This site on an exonuclease domain-containing protein from a viral metagenome posed a mixed chemical problem. Its mostly helical surface set nonpolar side chains among amides and charges of both signs, so a nanobody had to cover greasy patches without stranding the polar groups beside them.

Target: MKVAPRNRIMFFDVETTGLLPHRNENITLQATTVHKFPHILQLSFILFNMVTKRVETHGDFYIKPPPGITVPKIVTEMTGITKELCDSKGVAIEQAMTAFYGAYMNCDTVVSHNLYFDKKMIEVEQFRHNELFALRCPGLLNMFNPVYDDLYKINNFCTMQASIDLCNIEVPRKDGKGTYKKFPKLEELYEHLFSAKPNNLHNSIVDTLVGLRCYLKVRHNIDITDCEFEYLMTSYL

Starting nanobody: QVQLVESGGGLVQAGGSLRLSCAASGFTFSVVTMAWYRQAPGKEREWVAAILPAGDITKYADSVKGRFTISRDNAKNTVYLQMNSLKPEDTAVYYCYVYLGTQYWGQGTQVTVSA

Predicted complex (target, then binder):
């Protein structure tokens, strides 16, 4: 199969009911362990055309959680997301995931700040809802599959990993012997690049807009001037 | 539980054939991409072949193209690797593979091709 370049990137971000299990707990994603993983509450993405330098499409979806799933108070305090918000404005998860899949298949590079987390959360929902997705939109079950991505020429990029040396934030080691460079928070990367603090972080559409601006500067030295992008930034920030 | 169980390995003379099978369970087999990898002694695990969900699109590593055929039976949740015109350099442990939020590997089946 021959795949022509799409010349687009997709930046995405999620908000969730909690953190992933700690890597040292050695928990593999299985039917018996999936309940230990959080749920996506908000999924946002922007498809950006690298040739025209324009935003082509975007999505910002609150997701109705399954029955019995609550939004912890700490998550609401950080993000403003409540169960009531998700119940009233949320869509079915397959609707959001189908829209995300459309953008995914139209890009050459999928980008997030801390991609490990956001990618894993997509994969958790693929596993959790595999029968529903198989019925409604089976293609989305193949997103982030390395063999599938290689066949469709889709790459991944993490702005957090790529910016460690650029931000150069040193933190003392806990054993007191030297320092290490920390993973920069999105706001730290943004402030480093633009000498300003972004507002309203921990809302996935805001994080997606801020992150896209960072990505274009860090990876491509592009200063985005697209009017749709500026409209979205003004609307949400 | 996601499980992949390979079978069909063995000892065969150069020029011979083997058919590997991988029985899959614990996920919706018919809608995910499946693959075979192999690992020769002292070498890194390498990709061999992949097959898309409908079975209509296949891809092969250059070293096996024209000699190996990947196929699937979605009713039996099974992926196959038909290996023809085997060479001593095909000697390896062959692994069935699926990616569903993480990498899942079978236990592997040994293929040994004697000169």

The structures and binding effects were predicted, not measured, and may be mistaken. Numbering runs sequentially along each chain and follows no antibody scheme.

## Step 1: T28N

The CDR1 substitution T28N was strongly disfavored by the calculation. Threonine had hydrogen-bonded to target N130 and rested against target A134. Asparagine replaced its hydroxyl and methyl with a longer amide that may have suited neither partner, though the variant could not be placed reliably. The starting design remained the baseline.

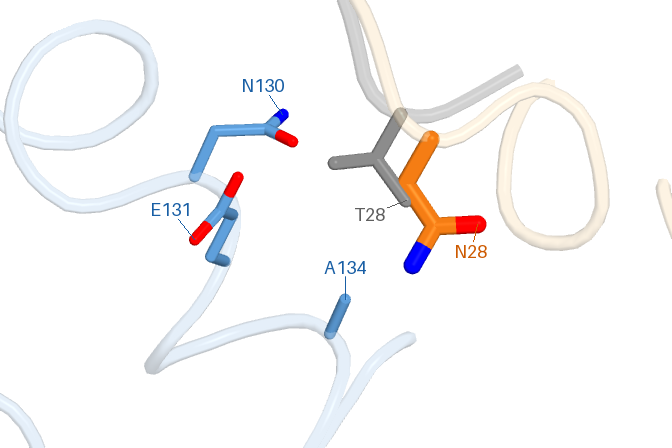
T28N beside target N130, E131 and A134, with the old side chain gray, the new one orange and target residues blue. The close-ups each come from a single predicted structure, whose polar contacts are dashed; a bond that most other predictions lack is treated as absent in the text.

## Step 2: Y104I

Predicted affinity rose with Y104I in CDR3. Tyrosine had lain against the target's T28 and hydrogen-bonded to its L29 backbone, whereas isoleucine made no consistent contact. Binder T102 now settled against target L29 and F127, while binder Q1 let go of target Q30 and binder T33 lost its backbone hydrogen bond to target N142. The benefit may therefore have come indirectly, from a reseated loop. Y104I entered the baseline.

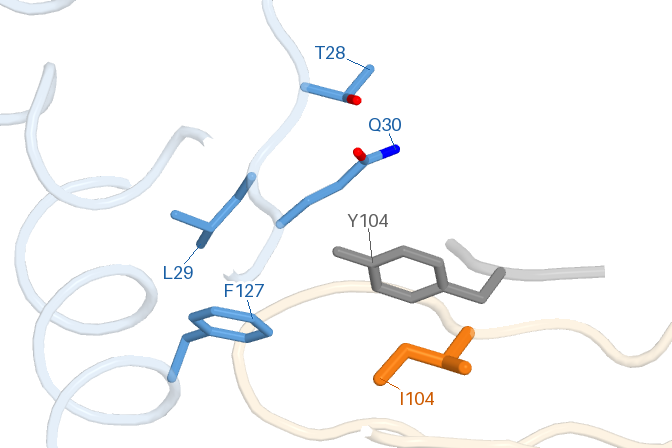
Y104I with target T28, L29, Q30 and F127.

## Step 3: G101R

With G101R in CDR3, predicted affinity fell steeply from the new baseline. Glycine had only grazed target L29, E123, Q126 and F127. Arginine might have paired with the glutamate, but no dependable binding geometry emerged, perhaps because this spot needed glycine's small size or backbone freedom.

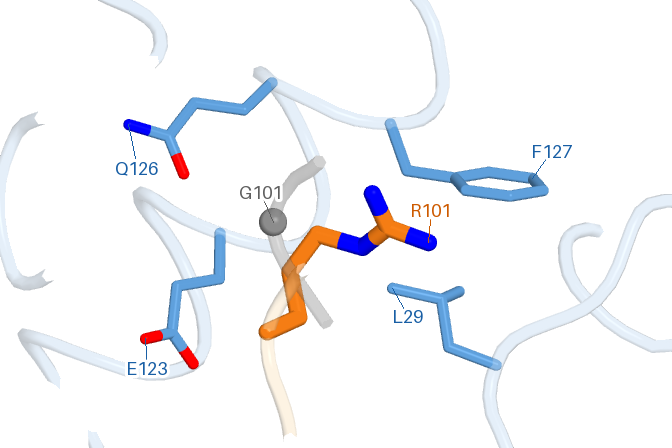
G101R with target L29, E123, Q126 and F127.

## Step 4: L100D

The calculation heavily disfavored L100D, also in CDR3. Leucine had made light contact with target F127, N130 and L141. The variant's placement was uncertain, but stripping water from a carboxylate in these partly nonpolar surroundings was one plausible cost, and losing leucine's bulk was another.

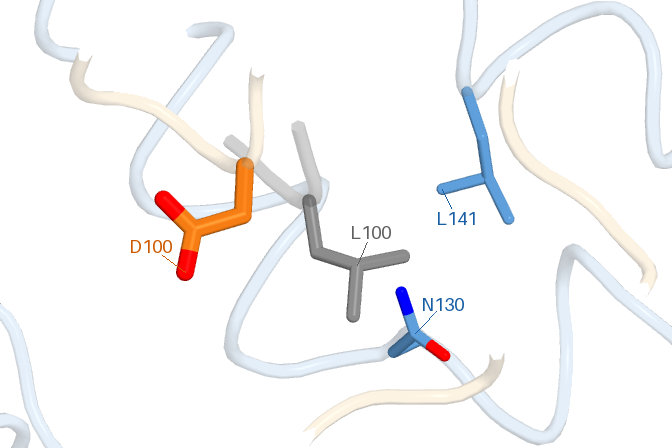
L100D near target N130 and L141.

## Step 5: V31I

V31I, in CDR1, sent predicted affinity sharply down. Valine had fitted against target A134 and P138. Isoleucine kept the branched, nonpolar character and added just one carbon, yet gave no trustworthy model of the complex, suggesting that there was little spare room.

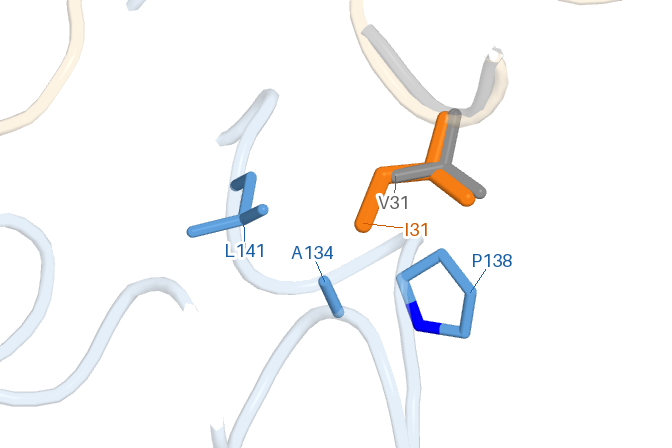
V31I laid onto the earlier design's pose, with target A134, P138 and L141.

## Step 6: L100A

Trimming CDR3 with L100A was strongly disfavored in the calculation. Of leucine's light contacts, alanine kept only that with target F127. CDR1 gained hydrogen bonds to target N130 and N142, but binder T102 lost its packing against target L29 and F127. Together with L100D, this suggested that leucine supported the loop's shape despite touching the target so little.

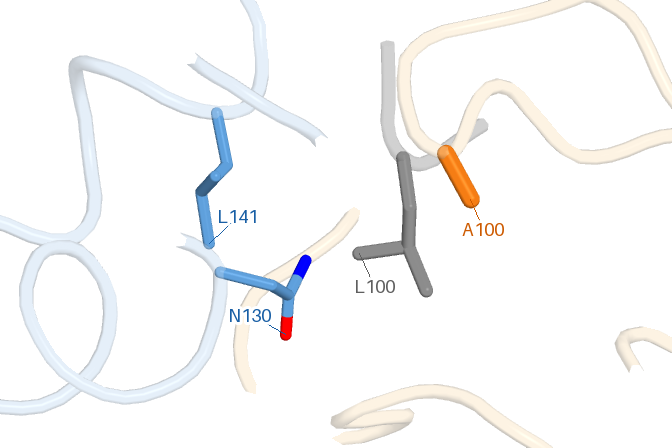
L100A near target N130 and L141.

## Step 7: G101K

Predicted affinity fell a long way with G101K. Where glycine had skimmed target E123 and its neighbors, lysine left the binding arrangement unresolved. As with arginine, a nearby acid apparently could not compensate for adding a long, positive side chain to this part of CDR3.

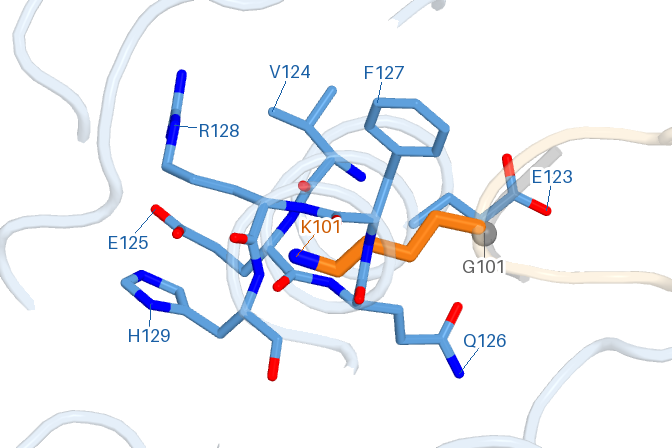
G101K laid onto the earlier design's pose, with target residues E123 through H129.

## Step 8: G101N

The calculation strongly disfavored G101N. Asparagine packed against target L29 and E123, which glycine had merely brushed, and CDR1 gained contacts with target N142 and V147. However, binder T102 lost its hold on target L29 and F127. Since a neutral amide also fared badly here, size or backbone shape seemed a likelier problem than charge.

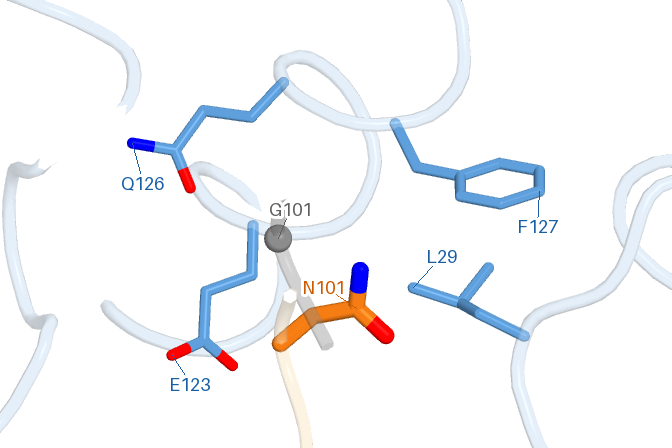
G101N with target L29, E123, Q126 and F127.

## Step 9: F27N

F27N in CDR1 left predicted affinity essentially unchanged. Phenylalanine had scarcely reached target N130, and asparagine found no lasting partner. Binder T28 gained packing against target N130, and the backbones of binder V31 and T33 hydrogen-bonded to target N142, without net benefit. The ring seemed dispensable at the interface, but the substitution was not kept.

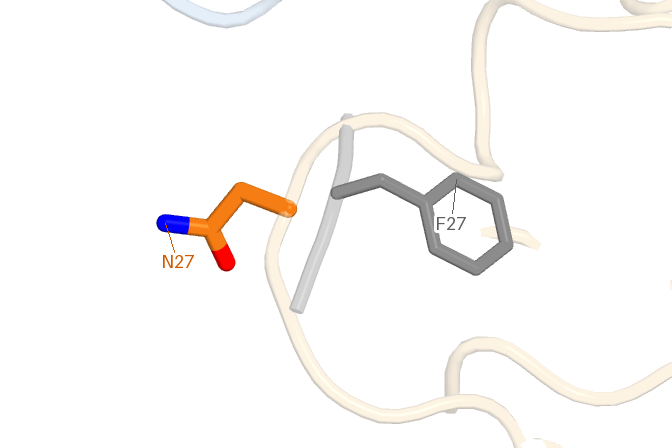
F27N, with the old binder laid onto the new pose and no target residue near enough to draw.

## Step 10: F27R

The calculation was roughly indifferent to F27R. Arginine exchanged phenylalanine's faint contact with target N130 for one with target E131, forming no salt bridge. Binder T28 shifted its packing from target A134 to N130, and the same backbone bonds to target N142 appeared. Position 27 looked peripheral, and the baseline still carried only Y104I.

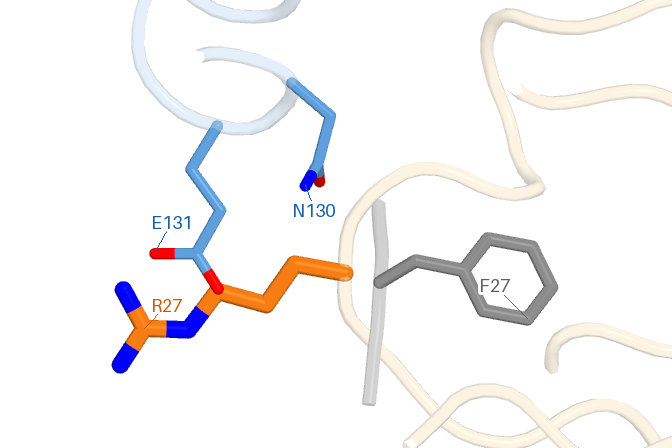
F27R beside target N130 and E131.

## Step 11: V31F

A large fall in predicted affinity followed V31F in CDR1. With an aromatic ring in place of the valine that had met target A134 and P138, the nanobody could not be positioned with confidence. Like V31I, this pointed to a size limit at that nonpolar contact.

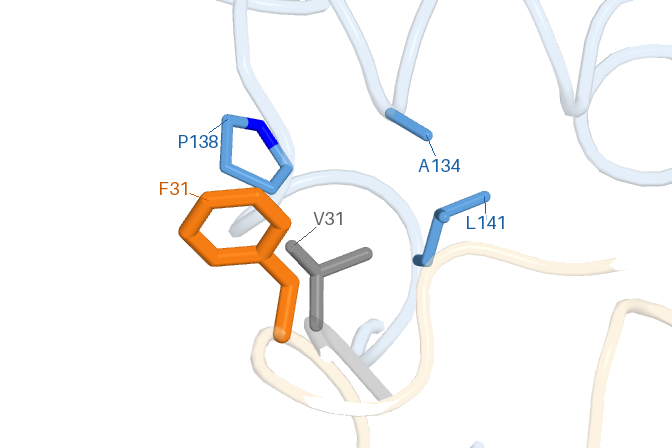
V31F with target A134, P138 and L141.

## Step 12: L52N

In CDR2, L52N was disfavored by the calculation. Leucine's packing against target L151 gave way to a hydrogen bond with target Y152. Binder T33 gained packing against target V147 and Y148, while binder V31 gained a backbone bond to target N142 and lost contact with target A134. The new interactions apparently did not repay the lost nonpolar packing.

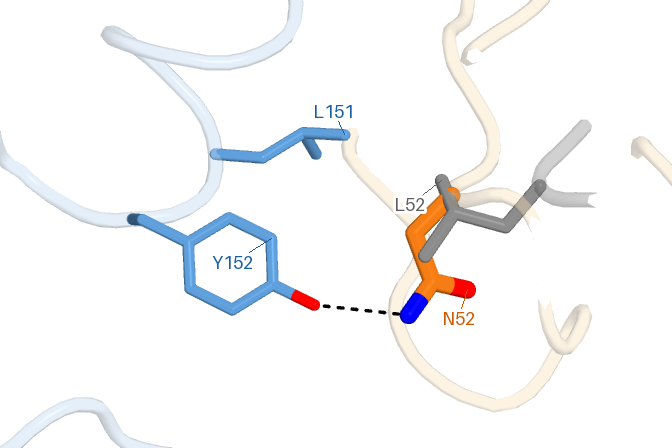
L52N beside target L151 and Y152.

## Step 13: T33A

Predicted affinity fell with the CDR1 substitution T33A. Threonine's side chain had hydrogen-bonded to target N142. Afterward, the backbones of binder A33 and V31 bonded to that residue, but these bonds seemingly could not replace the hydroxyl or threonine's branched shape. T33 stayed in the baseline.

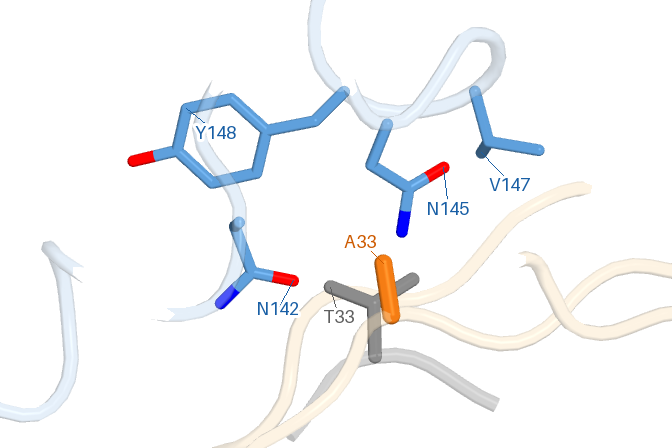
T33A with target N142, N145, V147 and Y148.

## Step 14: Y99K

Y99K in CDR3 was strongly favored by the calculation. Tyrosine had hydrogen-bonded to target E123 and lain against target E123, F144, N145 and P146. Lysine still packed against that glutamate, but now formed a salt bridge with it and a hydrogen bond to the target's F144 backbone. These interactions probably outweighed repulsion from nearby target K119. The backbones of binder V31 and T33 also bonded to target N142, and framework W47 met target V147. Y99K joined the baseline.

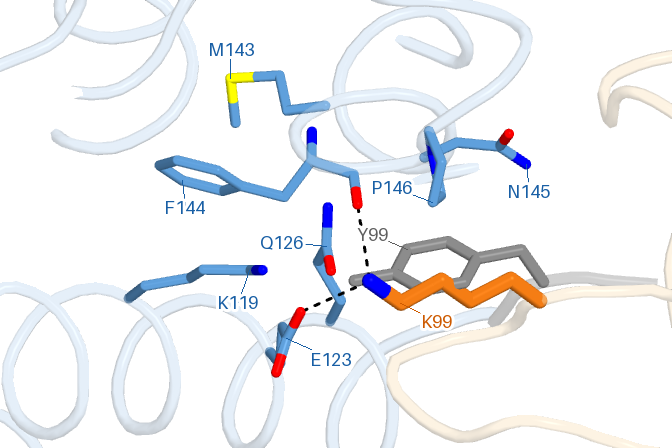
Y99K with target K119, E123, F144, N145 and P146.

## The resulting design

The best design combined Y104I and Y99K, with a confidently modelled interface and predicted affinity far above that of the start.

Final nanobody: QVQLVESGGGLVQAGGSLRLSCAASGFTFSVVTMAWYRQAPGKEREWVAAILPAGDITKYADSVKGRFTISRDNAKNTVYLQMNSLKPEDTAVYYCYVKLGTQIWGQGTQVTVSA

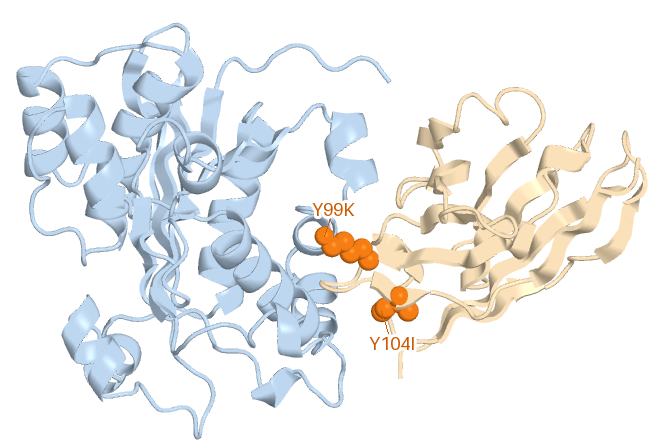
The whole final complex, with the target pale blue, the binder pale orange and the substituted K99 and I104 side chains as orange spheres.

## What the target wanted

In CDR3, the predictions favored lysine at 99 to engage target E123 and the F144 backbone, leucine at 100, glycine at 101, and isoleucine over tyrosine at 104, with T102 lying against target L29 and F127. In CDR1, they favored compact, branched residues: T28 and V31 against the target's A134 and P138 patch, and T33 offering a hydroxyl to target N142. In CDR2, they preferred nonpolar L52 against target L151. Binder K59 formed a salt bridge with target D150, though its contribution went untested.

The calculation disfavored enlarging binder position 31, adding a side chain at 101, shrinking 33 or 100, and placing asparagine at 28 or 52, while position 27 tolerated both replacements. Extra backbone hydrogen bonds to target N142 were a poor guide on their own, since they accompanied favored, neutral and disfavored substitutions alike.